# An antibody against a Rhizobium DUF982 protein, edit by edit

Our target was a DUF982 domain-containing protein from Rhizobium, possibly a single domain of it: MIRPPRHPTTIPSALSEIRIIFEEACERRGIVQTSSTADELAKPMLDGYASGLRDRQAFYVLADIYP

Our starting binder was this antibody Fv: VH: QVQLQESGPGLVKPSETLSLTCTVSGGSSSISNHNWGWIRQPPGKGLEWIGSILPGGVTNYNPSLKSRVTISVDTSKNQFSLKMNSMTAADTAVYYCARVGYHVSSFTDEGITSMFDYWGQGTLVTVSS VL: QSALTQPPSVSGAPGQRVAISCTGSSANIGAGGYVHWYQQLPRTAPKLLIYGDDERPSGVPDRFSGSQSGTSASLVITGLQPEDEADYFCQSLDSSLDALVFGTGTKVTVL

Backbone model:
């Protein structure tokens, strides 16, 4: 279930696109999304987003760093 | 607790390259498991984020400086570095290294924003002939 | 021209309340970007004071508080002490610049 953003927007957020990359990486790598391994995968991606990183290729790299 | 220490030359000539190193020590911090950033403060005023380096060598630079900046990490020395090309008088500032953090770890919180929770003491870099 | 604007200075007597505004825009605070605050004592590095708009790190007295509304944020110091004399900076993420941005800074003077 997707919550609305803190501020109403009329476009998909950049974080939603990064979430999709995360979910696809979990599926591709056989990682259960509620697992501690998934949390370790999510953290560098969220950290990048929080610093203003928006380059999609960078997020694919981040999604492959942790097991 | 985590300690950060900047090192490098205090004087740089115009058009030359600044090279600074931050040594990370103390605590349980491994440089490869955290995000690290460079911030500068020109004399008399505010702070400017230069860029950050994330695990796996992923860099994120302030677009206003991106063409001149390279941040790198040396895990064997527990150090990360800043190179900034084509220095001018406008680049005179105190340069800080810092650990980057954030307060929320959820893909549903679009407002998440990195913070800087540990800072080095800063090093003054003067660009002068 | 700064993405986050602060008054250059505020002052108060010991025991008084001072407030420091951080005026942003729809590209940063108004887009939902959380606000962090730093205290920079004279001749020292900045220190994280408030994060996530209103959270205090361990060791920061509860006389420091933060808030956010609309496109702006505010840092309030109650019970002003002489050791609070410092520069204070807000910080957020600007979505038009794709950059972490700091406020212009406010010098707090204790009279």
């Amino acid at each position: 279930m997707i919550r609305p953003p803190r501020h109403p927007t009329t476009i998909p957020s950049a974080l939603s696109e990064i979430r999709i990359i995360f979910e696809e990486a979990c599926e591709r790598r056989g990682i259960v999304q509620t697992s501690s391994t998934a949390d370790e995968l999510a953290k560098p991606m969220l950290d990048g987003y929080a610093s203003g990183l928006r380059d999609r290729q960078a997020f694919y790299v981040l999604a492959d760093i942790y097991p | 607790q985590v300690q950060l220490q900047e090192s490098g030359p205090g004087l740089v000539k115009p058009s030359e390259t600044l090279s600074l190193t931050c040594t990370v020590s103390g605590g349980s911090s491994s440089i490869s498991n955290h995000n690290w950033g460079w911030i500068r403060q020109p004399p008399g005023k505010g702070l400017e984020w230069i860029g950050s380096i994330l695990p796996g060598g992923v860099t994120n630079y302030n677009p206003s400086l991106k063409s001149r900046v390279t941040i790198s990490v040396d895990t064997s020395k527990n150090q990360f570095s800043l190179k900034m090309n084509s220095m001018t008088a406008a680049d005179t500032a105190v340069y800080y290294c810092a650990r980057v953090g954030y307060h929320v770890s959820s893909f549903t919180d679009e407002g998440i924003t990195s913070m800087f929770d540990y800072w080095g003491q800063g090093t003054l870099v003067t660009v002068s002939s | 021209q700064s993405a986050l604007t602060q008054p250059p200075s505020v002052s108060g007597a010991p025991g008084q309340r001072v407030a420091i505004s951080c005026t942003g825009s729809s590209a940063n605070i108004g887009a939902g970007g959380y606000v962090h605050w730093y205290q920079q004592l004279p001749r020292t590095a900045p220190k994280l004071l408030i994060y996530g708009d209103d959270e205090r790190p361990s060791g920061v007295p509860d006389r420091f508080s933060g808030s956010q509304s609309g496109t702006s944020a505010s840092l309030v110091i109650t019970g002003l002490q002489p050791e609070d004399e410092a520069d204070y900076f807000c910080q957020s993420l600007d979505s038009s610049l794709d950059a972490l941005v700091f406020g212009t800074g406010t010098k707090v003077t204790v009279l």

Let's begin with the site. The heavy-chain CDR-H3 loop lay against a largely hydrophobic patch formed by target Leu15, Ile18, Arg19, Phe22, Ala42 and Leu46, then ran past Tyr49, Ala50 and Ser51. CDR-H2 reached target Val61 and Leu62, while the light chain met Arg6, His7, Ser51 and Gly52.

Every structure here, and every gain, loss or preservation of binding, was computed rather than measured. Each mutant was made from, and compared with, the best design so far, which I'll call the template. Numbering runs sequentially along each chain, and residues with no chain label belong to the target.

## CDR-H3 and the light-chain rim

The first mutant had lysine in place of heavy-chain Phe107, which sat on the hydrophobic patch. It also had serine in place of light-chain Gly32, which grazed Arg6 and His7, and arginine in place of light-chain Leu100, which rested on Ser51. Carrying these edits, the binder was predicted to bind worse than the template. No reliable pose emerged, though a charge on that patch was plausibly costly.

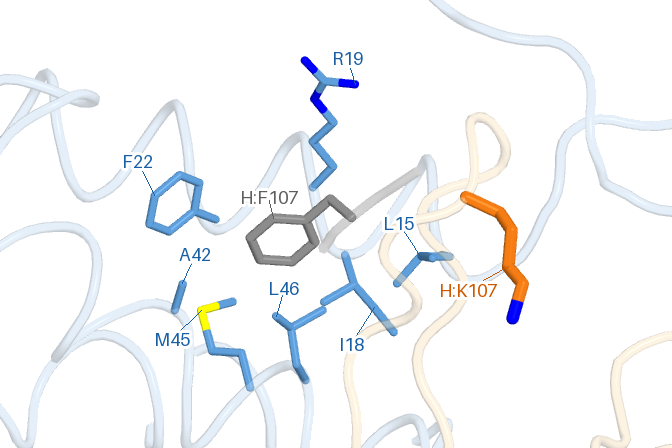
Lysine (orange) in place of heavy-chain Phe107 (gray), overlaid on the template's pose, with target residues including Ile18, Phe22 and Leu46 in blue. Each close-up shows one of several predicted models, with close polar atoms joined by dashes; the text counts only contacts that most of the models share.

Next came asparagine in place of heavy-chain Ser32, which had no steady partner; isoleucine in place of heavy-chain Thr108, which brushed Leu15 and Arg19; and valine in place of heavy-chain Thr113, which skimmed Ala50. The modeling suggested that these edits loosened binding versus the template. The complex was too uncertain to tell us why.

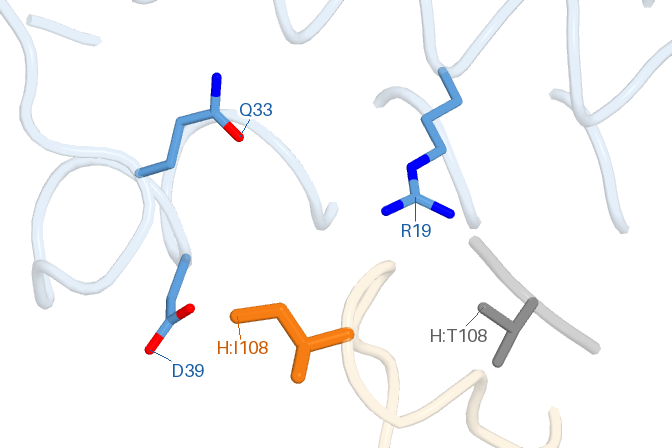
Isoleucine in place of heavy-chain Thr108, overlaid on the template's pose, with target Arg19, Gln33 and Asp39.

Now consider glutamate in place of light-chain Ile29, which just reached His7. The predicted affinity exceeded the template's, so this mutant became the template. The glutamate itself found no steady partner. However, heavy-chain Asp109 gained packing on Pro5 and a hydrogen bond to the Arg6 backbone, and the backbone of light-chain Ala31 bonded to His7, while heavy-chain Phe107 lost Leu15. The benefit was probably indirect.

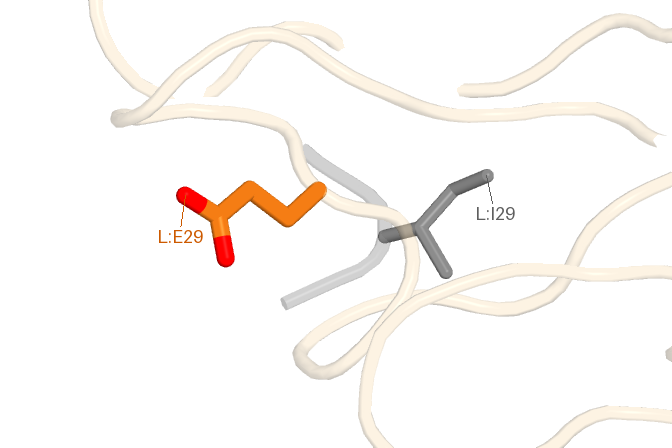
Glutamate in place of light-chain Ile29, the old binder overlaid on the new pose, with no target residue near enough to draw.

Then came phenylalanine in place of light-chain Tyr34, arginine in place of light-chain Gly52 and asparagine in place of light-chain Asp54. The tyrosine had bonded to the Arg6 backbone and lain against Arg6 and His7, the glycine had grazed Arg3 and Arg6, and the aspartate had salt-bridged Arg6. Carrying these edits, the binder was expected to bind worse than the template. The pose shifted and these Arg6 contacts vanished. Removing a hydroxyl and an acid while adding positive charge probably suited this basic segment poorly.

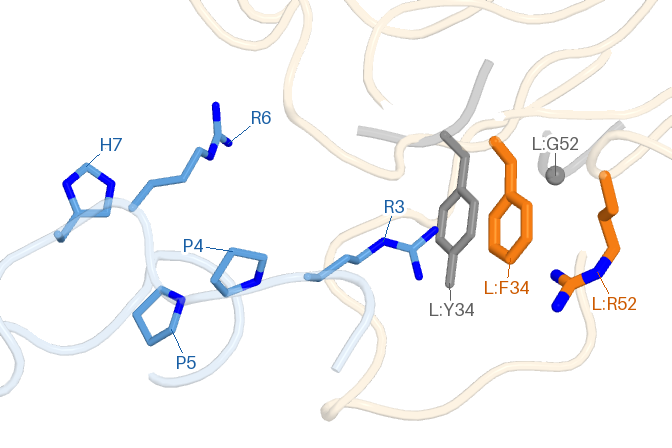
Phenylalanine in place of light-chain Tyr34 and arginine in place of light-chain Gly52, with target Arg3 through His7.

Another mutant had methionine in place of both heavy-chain Ser32, which brushed Tyr66, and heavy-chain Val58, which leaned on Val61 and Leu62. It added glutamine in place of heavy-chain Glu110, which hydrogen-bonded with His7, Ser13 and Tyr49 and lay against Thr9 and Leu15. The modeling suggested far looser binding than the template's. Two well-connected positions had changed, but without a dependable pose the cause stayed open.

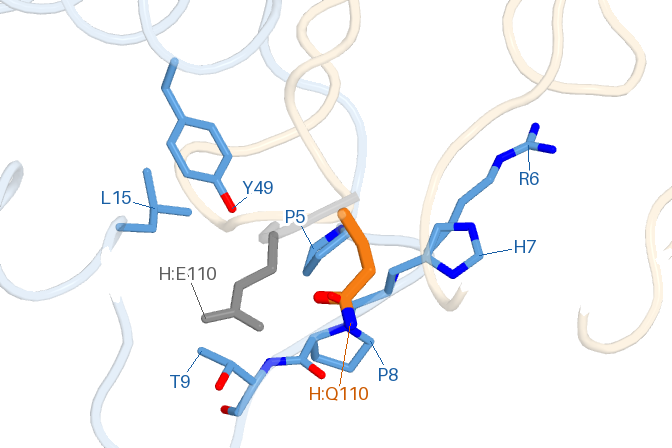
Glutamine in place of heavy-chain Glu110, overlaid on the template's pose, with target His7, Thr9, Leu15 and Tyr49.

Next were aspartate in place of heavy-chain Ser105 and threonine in place of heavy-chain Ser106. Both serines had skimmed Leu46, the latter also Leu15. With them came valine in place of light-chain Asp54, the salt-bridge partner of Arg6. The computed affinity trailed the template's. None of the new residues held a contact, and the pose moved, taking heavy-chain Phe107 off Ile18, Arg19 and Phe22. These losses apparently outweighed new bonds from heavy-chain Ser114 to Asp47.

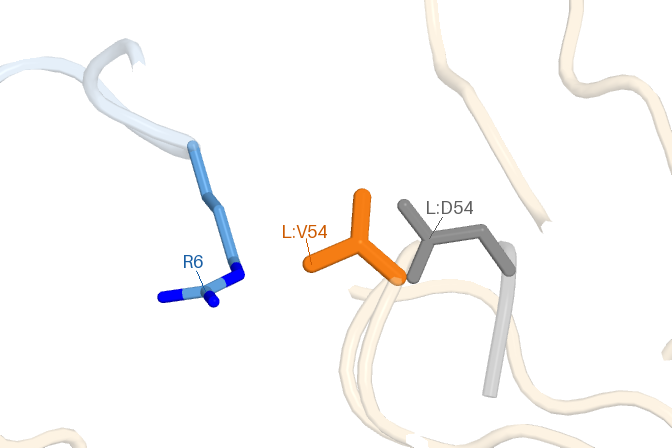
Valine in place of light-chain Asp54, with target Arg6.

## The helical face under CDR-H3

One mutant combined phenylalanine in place of heavy-chain Tyr102, then touching Lys43; asparagine in place of heavy-chain Phe107, on the hydrophobic patch; and proline in place of heavy-chain Ile112, on Leu46, Tyr49 and Ala50. Carrying these, the binder was predicted to bind far worse than the template. In a shifted pose, the new phenylalanine met Asp47 and Ala50 and the proline kept isoleucine's partners, but the asparagine held nothing. Heavy-chain Ser114 also lost its backbone-to-backbone bond with Ala50. Uncovering the patch likely hurt, and proline may have distorted the loop.

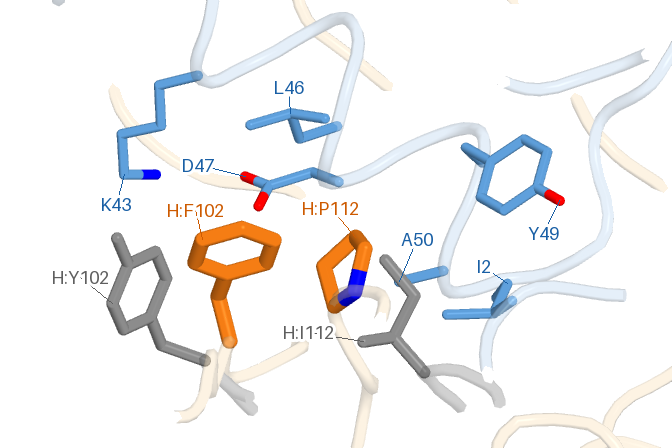
Proline in place of heavy-chain Ile112 and phenylalanine in place of heavy-chain Tyr102, with target Lys43, Leu46, Asp47, Tyr49 and Ala50.

Now take tryptophan in place of heavy-chain Ser105, which skimmed Leu46; threonine in place of light-chain Ala31, whose backbone bonded to His7; and threonine in place of light-chain Asp98, which touched Gly52 and salt-bridged Arg54. The modeled complex suggested essentially unchanged binding, and the template stayed. Tryptophan settled against Leu46 and Asp47, while the His7 bond and the salt bridge disappeared. Gains and losses may have canceled.

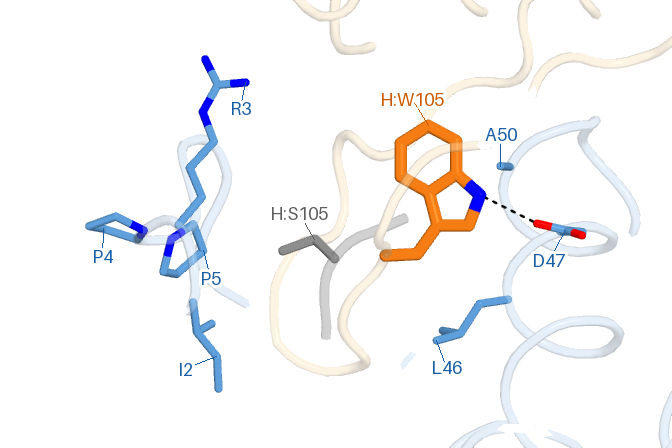
Tryptophan in place of heavy-chain Ser105, with target residues including Leu46, Asp47 and Ala50.

Then came arginine in place of heavy-chain Gly57, which had no steady partner; tryptophan in place of heavy-chain Phe107, on the patch; and tyrosine in place of light-chain Gly32, which grazed His7. The predicted affinity exceeded the template's, and all three edits were carried forward. Tryptophan kept phenylalanine's partners and added Leu15, the tyrosine's backbone bonded to Arg6, and the arginine stayed free. Light-chain Asp53 gained a salt bridge to Arg3, though heavy-chain Asp109 released Pro5 and Arg6. Fuller coverage of the patch was a plausible reason, but no edit was isolated.

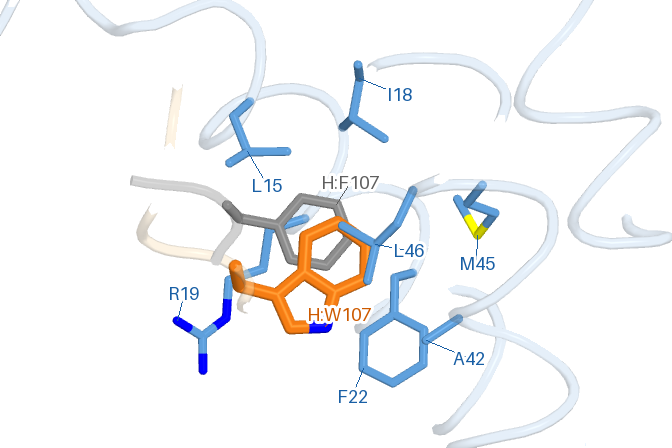
Tryptophan in place of heavy-chain Phe107, with target Leu15, Ile18, Arg19, Phe22 and Leu46.

## CDR-H2 and the surrounding loops

The next mutant had histidine in place of heavy-chain Leu54, which rested on Asp47, and asparagine in place of heavy-chain Pro55, which rested on Pro44. Carrying both, the binder was predicted to bind better than the template, and replaced it. The new residues touched the target only lightly. Yet heavy-chain Arg57 now bonded to the Val61 backbone and salt-bridged Asp64, and heavy-chain Val58 reached Leu53. Perhaps the pair let the loop present its other side chains better.

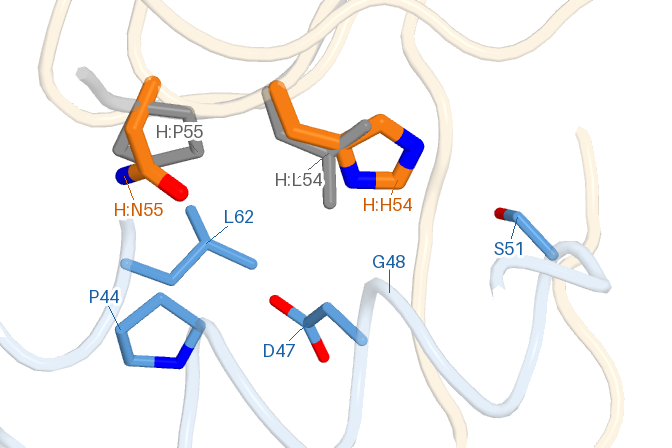
Histidine in place of heavy-chain Leu54 and asparagine in place of heavy-chain Pro55, with target Pro44, Asp47, Ser51 and Leu62.

Three faint contacts changed next, with tyrosine in place of heavy-chain Ser52, near Ser51; glutamate in place of heavy-chain Thr59, near Leu53; and aspartate in place of light-chain Tyr34, near Arg3. The modeled complex suggested much looser binding than the template's. That was despite the new tyrosine bonding to the Ser51 backbone and the aspartate salt-bridging Arg3. Heavy-chain Val58 lost Val61 and heavy-chain Asn60 lost Leu53, so the added bulk may have displaced CDR-H2.

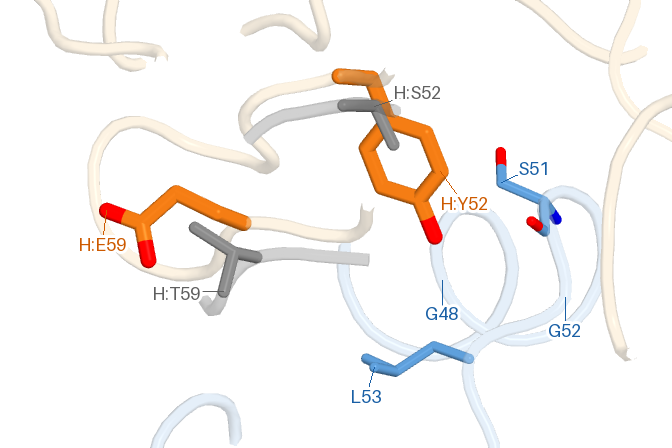
Tyrosine in place of heavy-chain Ser52 and glutamate in place of heavy-chain Thr59, with target Gly48, Ser51, Gly52 and Leu53.

Another mutant had tyrosine in place of heavy-chain His54, which brushed Asp47, Gly48, Ser51 and Leu62; valine in place of heavy-chain Tyr102, on Asp47; and tyrosine in place of heavy-chain Trp107, on the patch. Its computed affinity trailed the template's by far. Heavy-chain Tyr54 met Gly48 and Ser51 and the valine met Asp47 and Ala50, but heavy-chain Tyr107 kept only Leu46. Heavy-chain Glu110 lost Ser13, Leu15 and Tyr49. The patch may tolerate a hydroxyl poorly.

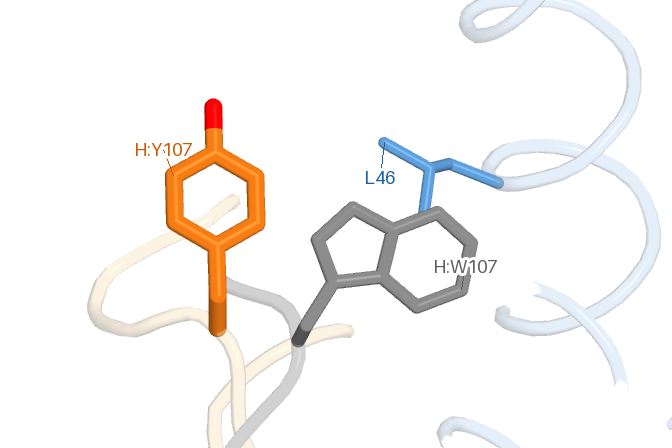
Tyrosine in place of heavy-chain Trp107, the old binder overlaid on the new pose, with target Leu46.

What about asparagine in place of light-chain Gly33, which grazed Arg3? Carrying it, the binder was expected to bind like the template, which was retained. Asparagine also merely grazed Arg3, so this position probably contributed little.

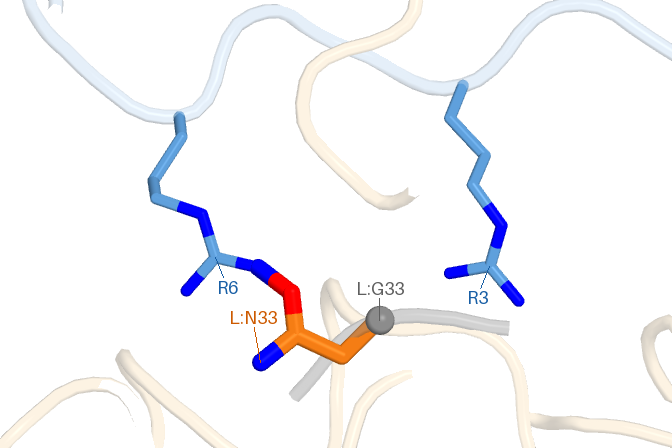
Asparagine in place of light-chain Gly33, with target Arg3 and Arg6.

Valine in place of heavy-chain Tyr102, on Asp47, then returned alongside asparagine in place of heavy-chain Ser52, which skimmed Ser51. The modeled complex suggested that the pair loosened binding versus the template. Both positions kept their partners, but the pose moved and heavy-chain Glu110 again lost Ser13, Leu15 and Tyr49. Both mutants with this valine shared that loss, hinting that the ring helped position CDR-H3.

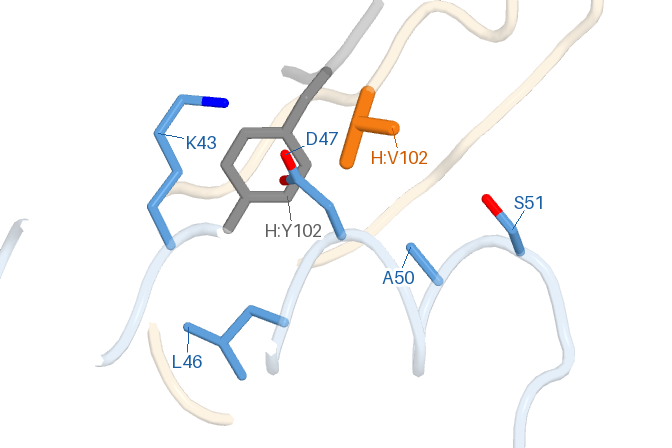
Valine in place of heavy-chain Tyr102, with target Lys43, Leu46, Asp47 and Ala50.

## The target's stretch from Leu46 to Arg54

Next came serine in place of light-chain Tyr34, which just reached Arg3, and arginine in place of light-chain Leu93, which lay against Gly52. The predicted affinity fell far below the template's. The serine still brushed Arg3. The arginine bonded to the Ala50 backbone but sat close to Arg54, and heavy-chain Trp107 lost Ile18, Arg19 and Phe22. Repulsion between the positive charges may have unsettled the wider interface.

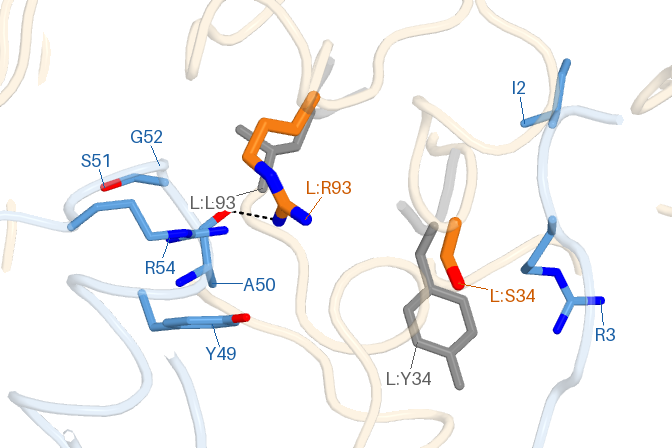
Arginine in place of light-chain Leu93 and serine in place of light-chain Tyr34, with target Arg3, Ala50, Gly52 and Arg54.

Another mutant combined tyrosine in place of heavy-chain His54, with its light contacts around Ser51; leucine in place of heavy-chain Ile112, on Leu46, Tyr49 and Ala50; and serine in place of light-chain Leu93, on Gly52. Carrying these, the binder was predicted to bind far worse than the template. Tyrosine bonded to Ser51 and leucine kept isoleucine's partners, but serine lost Gly52, and light-chain Asp98 lost its salt bridge to Arg54. A weaker light-chain hold was one possible cause.

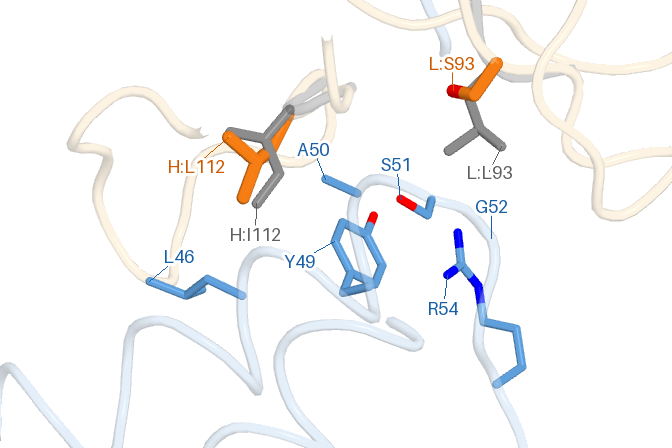
Leucine in place of heavy-chain Ile112 and serine in place of light-chain Leu93, with target Leu46, Tyr49, Ala50, Gly52 and Arg54.

Now take serine alone in place of heavy-chain Ile112, which lay on Leu46, Tyr49 and Ala50. The modeled complex suggested that this edit greatly loosened binding versus the template. Serine made no lasting contact, and heavy-chain Ser114 stopped packing against Ala50. A small polar side chain apparently could not cover this nonpolar surface.

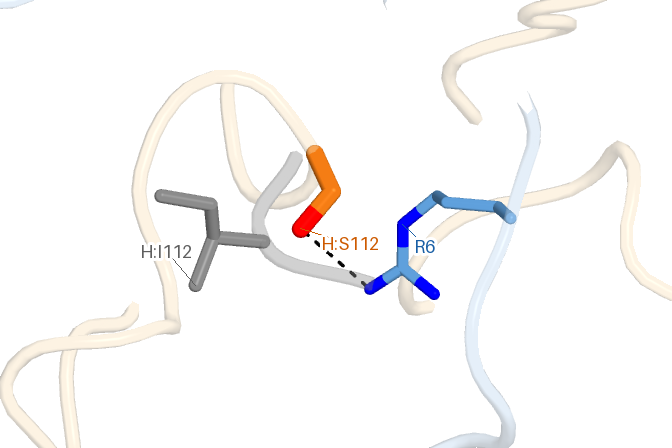
Serine in place of heavy-chain Ile112, the old binder overlaid on the new pose, with target Arg6.

Then came threonine in place of heavy-chain Asn35, which hydrogen-bonded to Asp47, and tyrosine in place of heavy-chain Trp107, which spanned the patch. The computed affinity trailed the template's. Threonine preserved the bond, whereas tyrosine only brushed Leu15, making the uncovered patch the likelier cause.

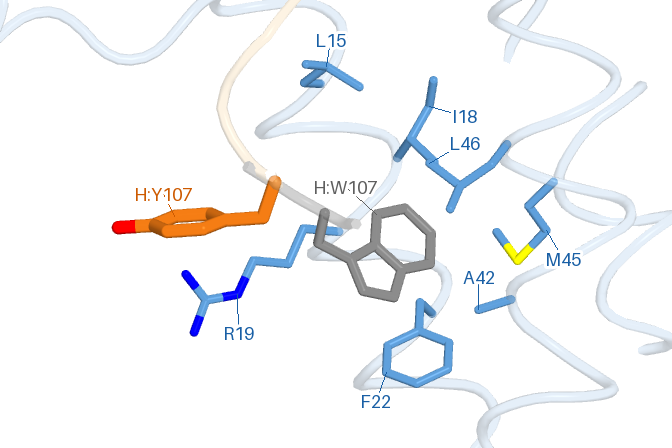
Tyrosine in place of heavy-chain Trp107, with target Leu15, Ile18, Arg19, Phe22 and Leu46.

## The whole interface

The best design had histidine in place of heavy-chain Leu54, asparagine in place of heavy-chain Pro55, arginine in place of heavy-chain Gly57 and tryptophan in place of heavy-chain Phe107. It also kept glutamate in place of light-chain Ile29 and tyrosine in place of light-chain Gly32. Its interface was confidently modeled, and it was predicted to bind far better than the starting antibody.

Its sequence was: VH: QVQLQESGPGLVKPSETLSLTCTVSGGSSSISNHNWGWIRQPPGKGLEWIGSIHNGRVTNYNPSLKSRVTISVDTSKNQFSLKMNSMTAADTAVYYCARVGYHVSSWTDEGITSMFDYWGQGTLVTVSS VL: QSALTQPPSVSGAPGQRVAISCTGSSANEGAYGYVHWYQQLPRTAPKLLIYGDDERPSGVPDRFSGSQSGTSASLVITGLQPEDEADYFCQSLDSSLDALVFGTGTKVTVL

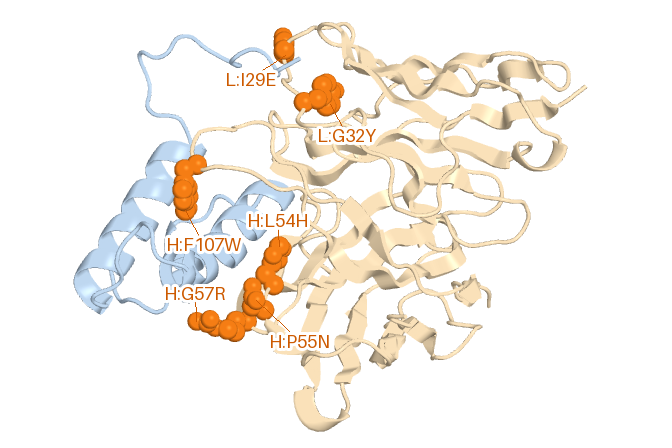
The whole final complex, with the target pale blue, the binder pale orange and side chains that differ from the start as orange spheres.

So what did this target want? The predictions favored two hydrophobic anchors in CDR-H3. One was a large aromatic at heavy-chain position 107, tryptophan in the best design, covering the patch around Phe22. The other was isoleucine at heavy-chain position 112, against Leu46, Tyr49 and Ala50. Around them, the favored designs kept hydrogen bonds from heavy-chain Asn35 to Asp47, heavy-chain Glu110 to Ser13 and Tyr49, and heavy-chain Ser114 to Ala50 and Ser51.

At the edges, the predictions favored complementary charges: heavy-chain Arg57 with Asp64, light-chain Asp53 with Arg3, and light-chain Asp98 with Arg54. Nonpolar support came from heavy-chain Val58, light-chain Leu93 and light-chain Leu100.

The predictions most directly disfavored serine at heavy-chain position 112. In combined edits, where blame was less certain, they also disfavored lysine, asparagine or tyrosine at heavy-chain position 107, valine at heavy-chain position 102, arginine or serine at light-chain position 93, and the loss of light-chain Tyr34 or light-chain Asp54. A new hydrogen bond or salt bridge often failed to improve predicted binding when established packing was lost along with it.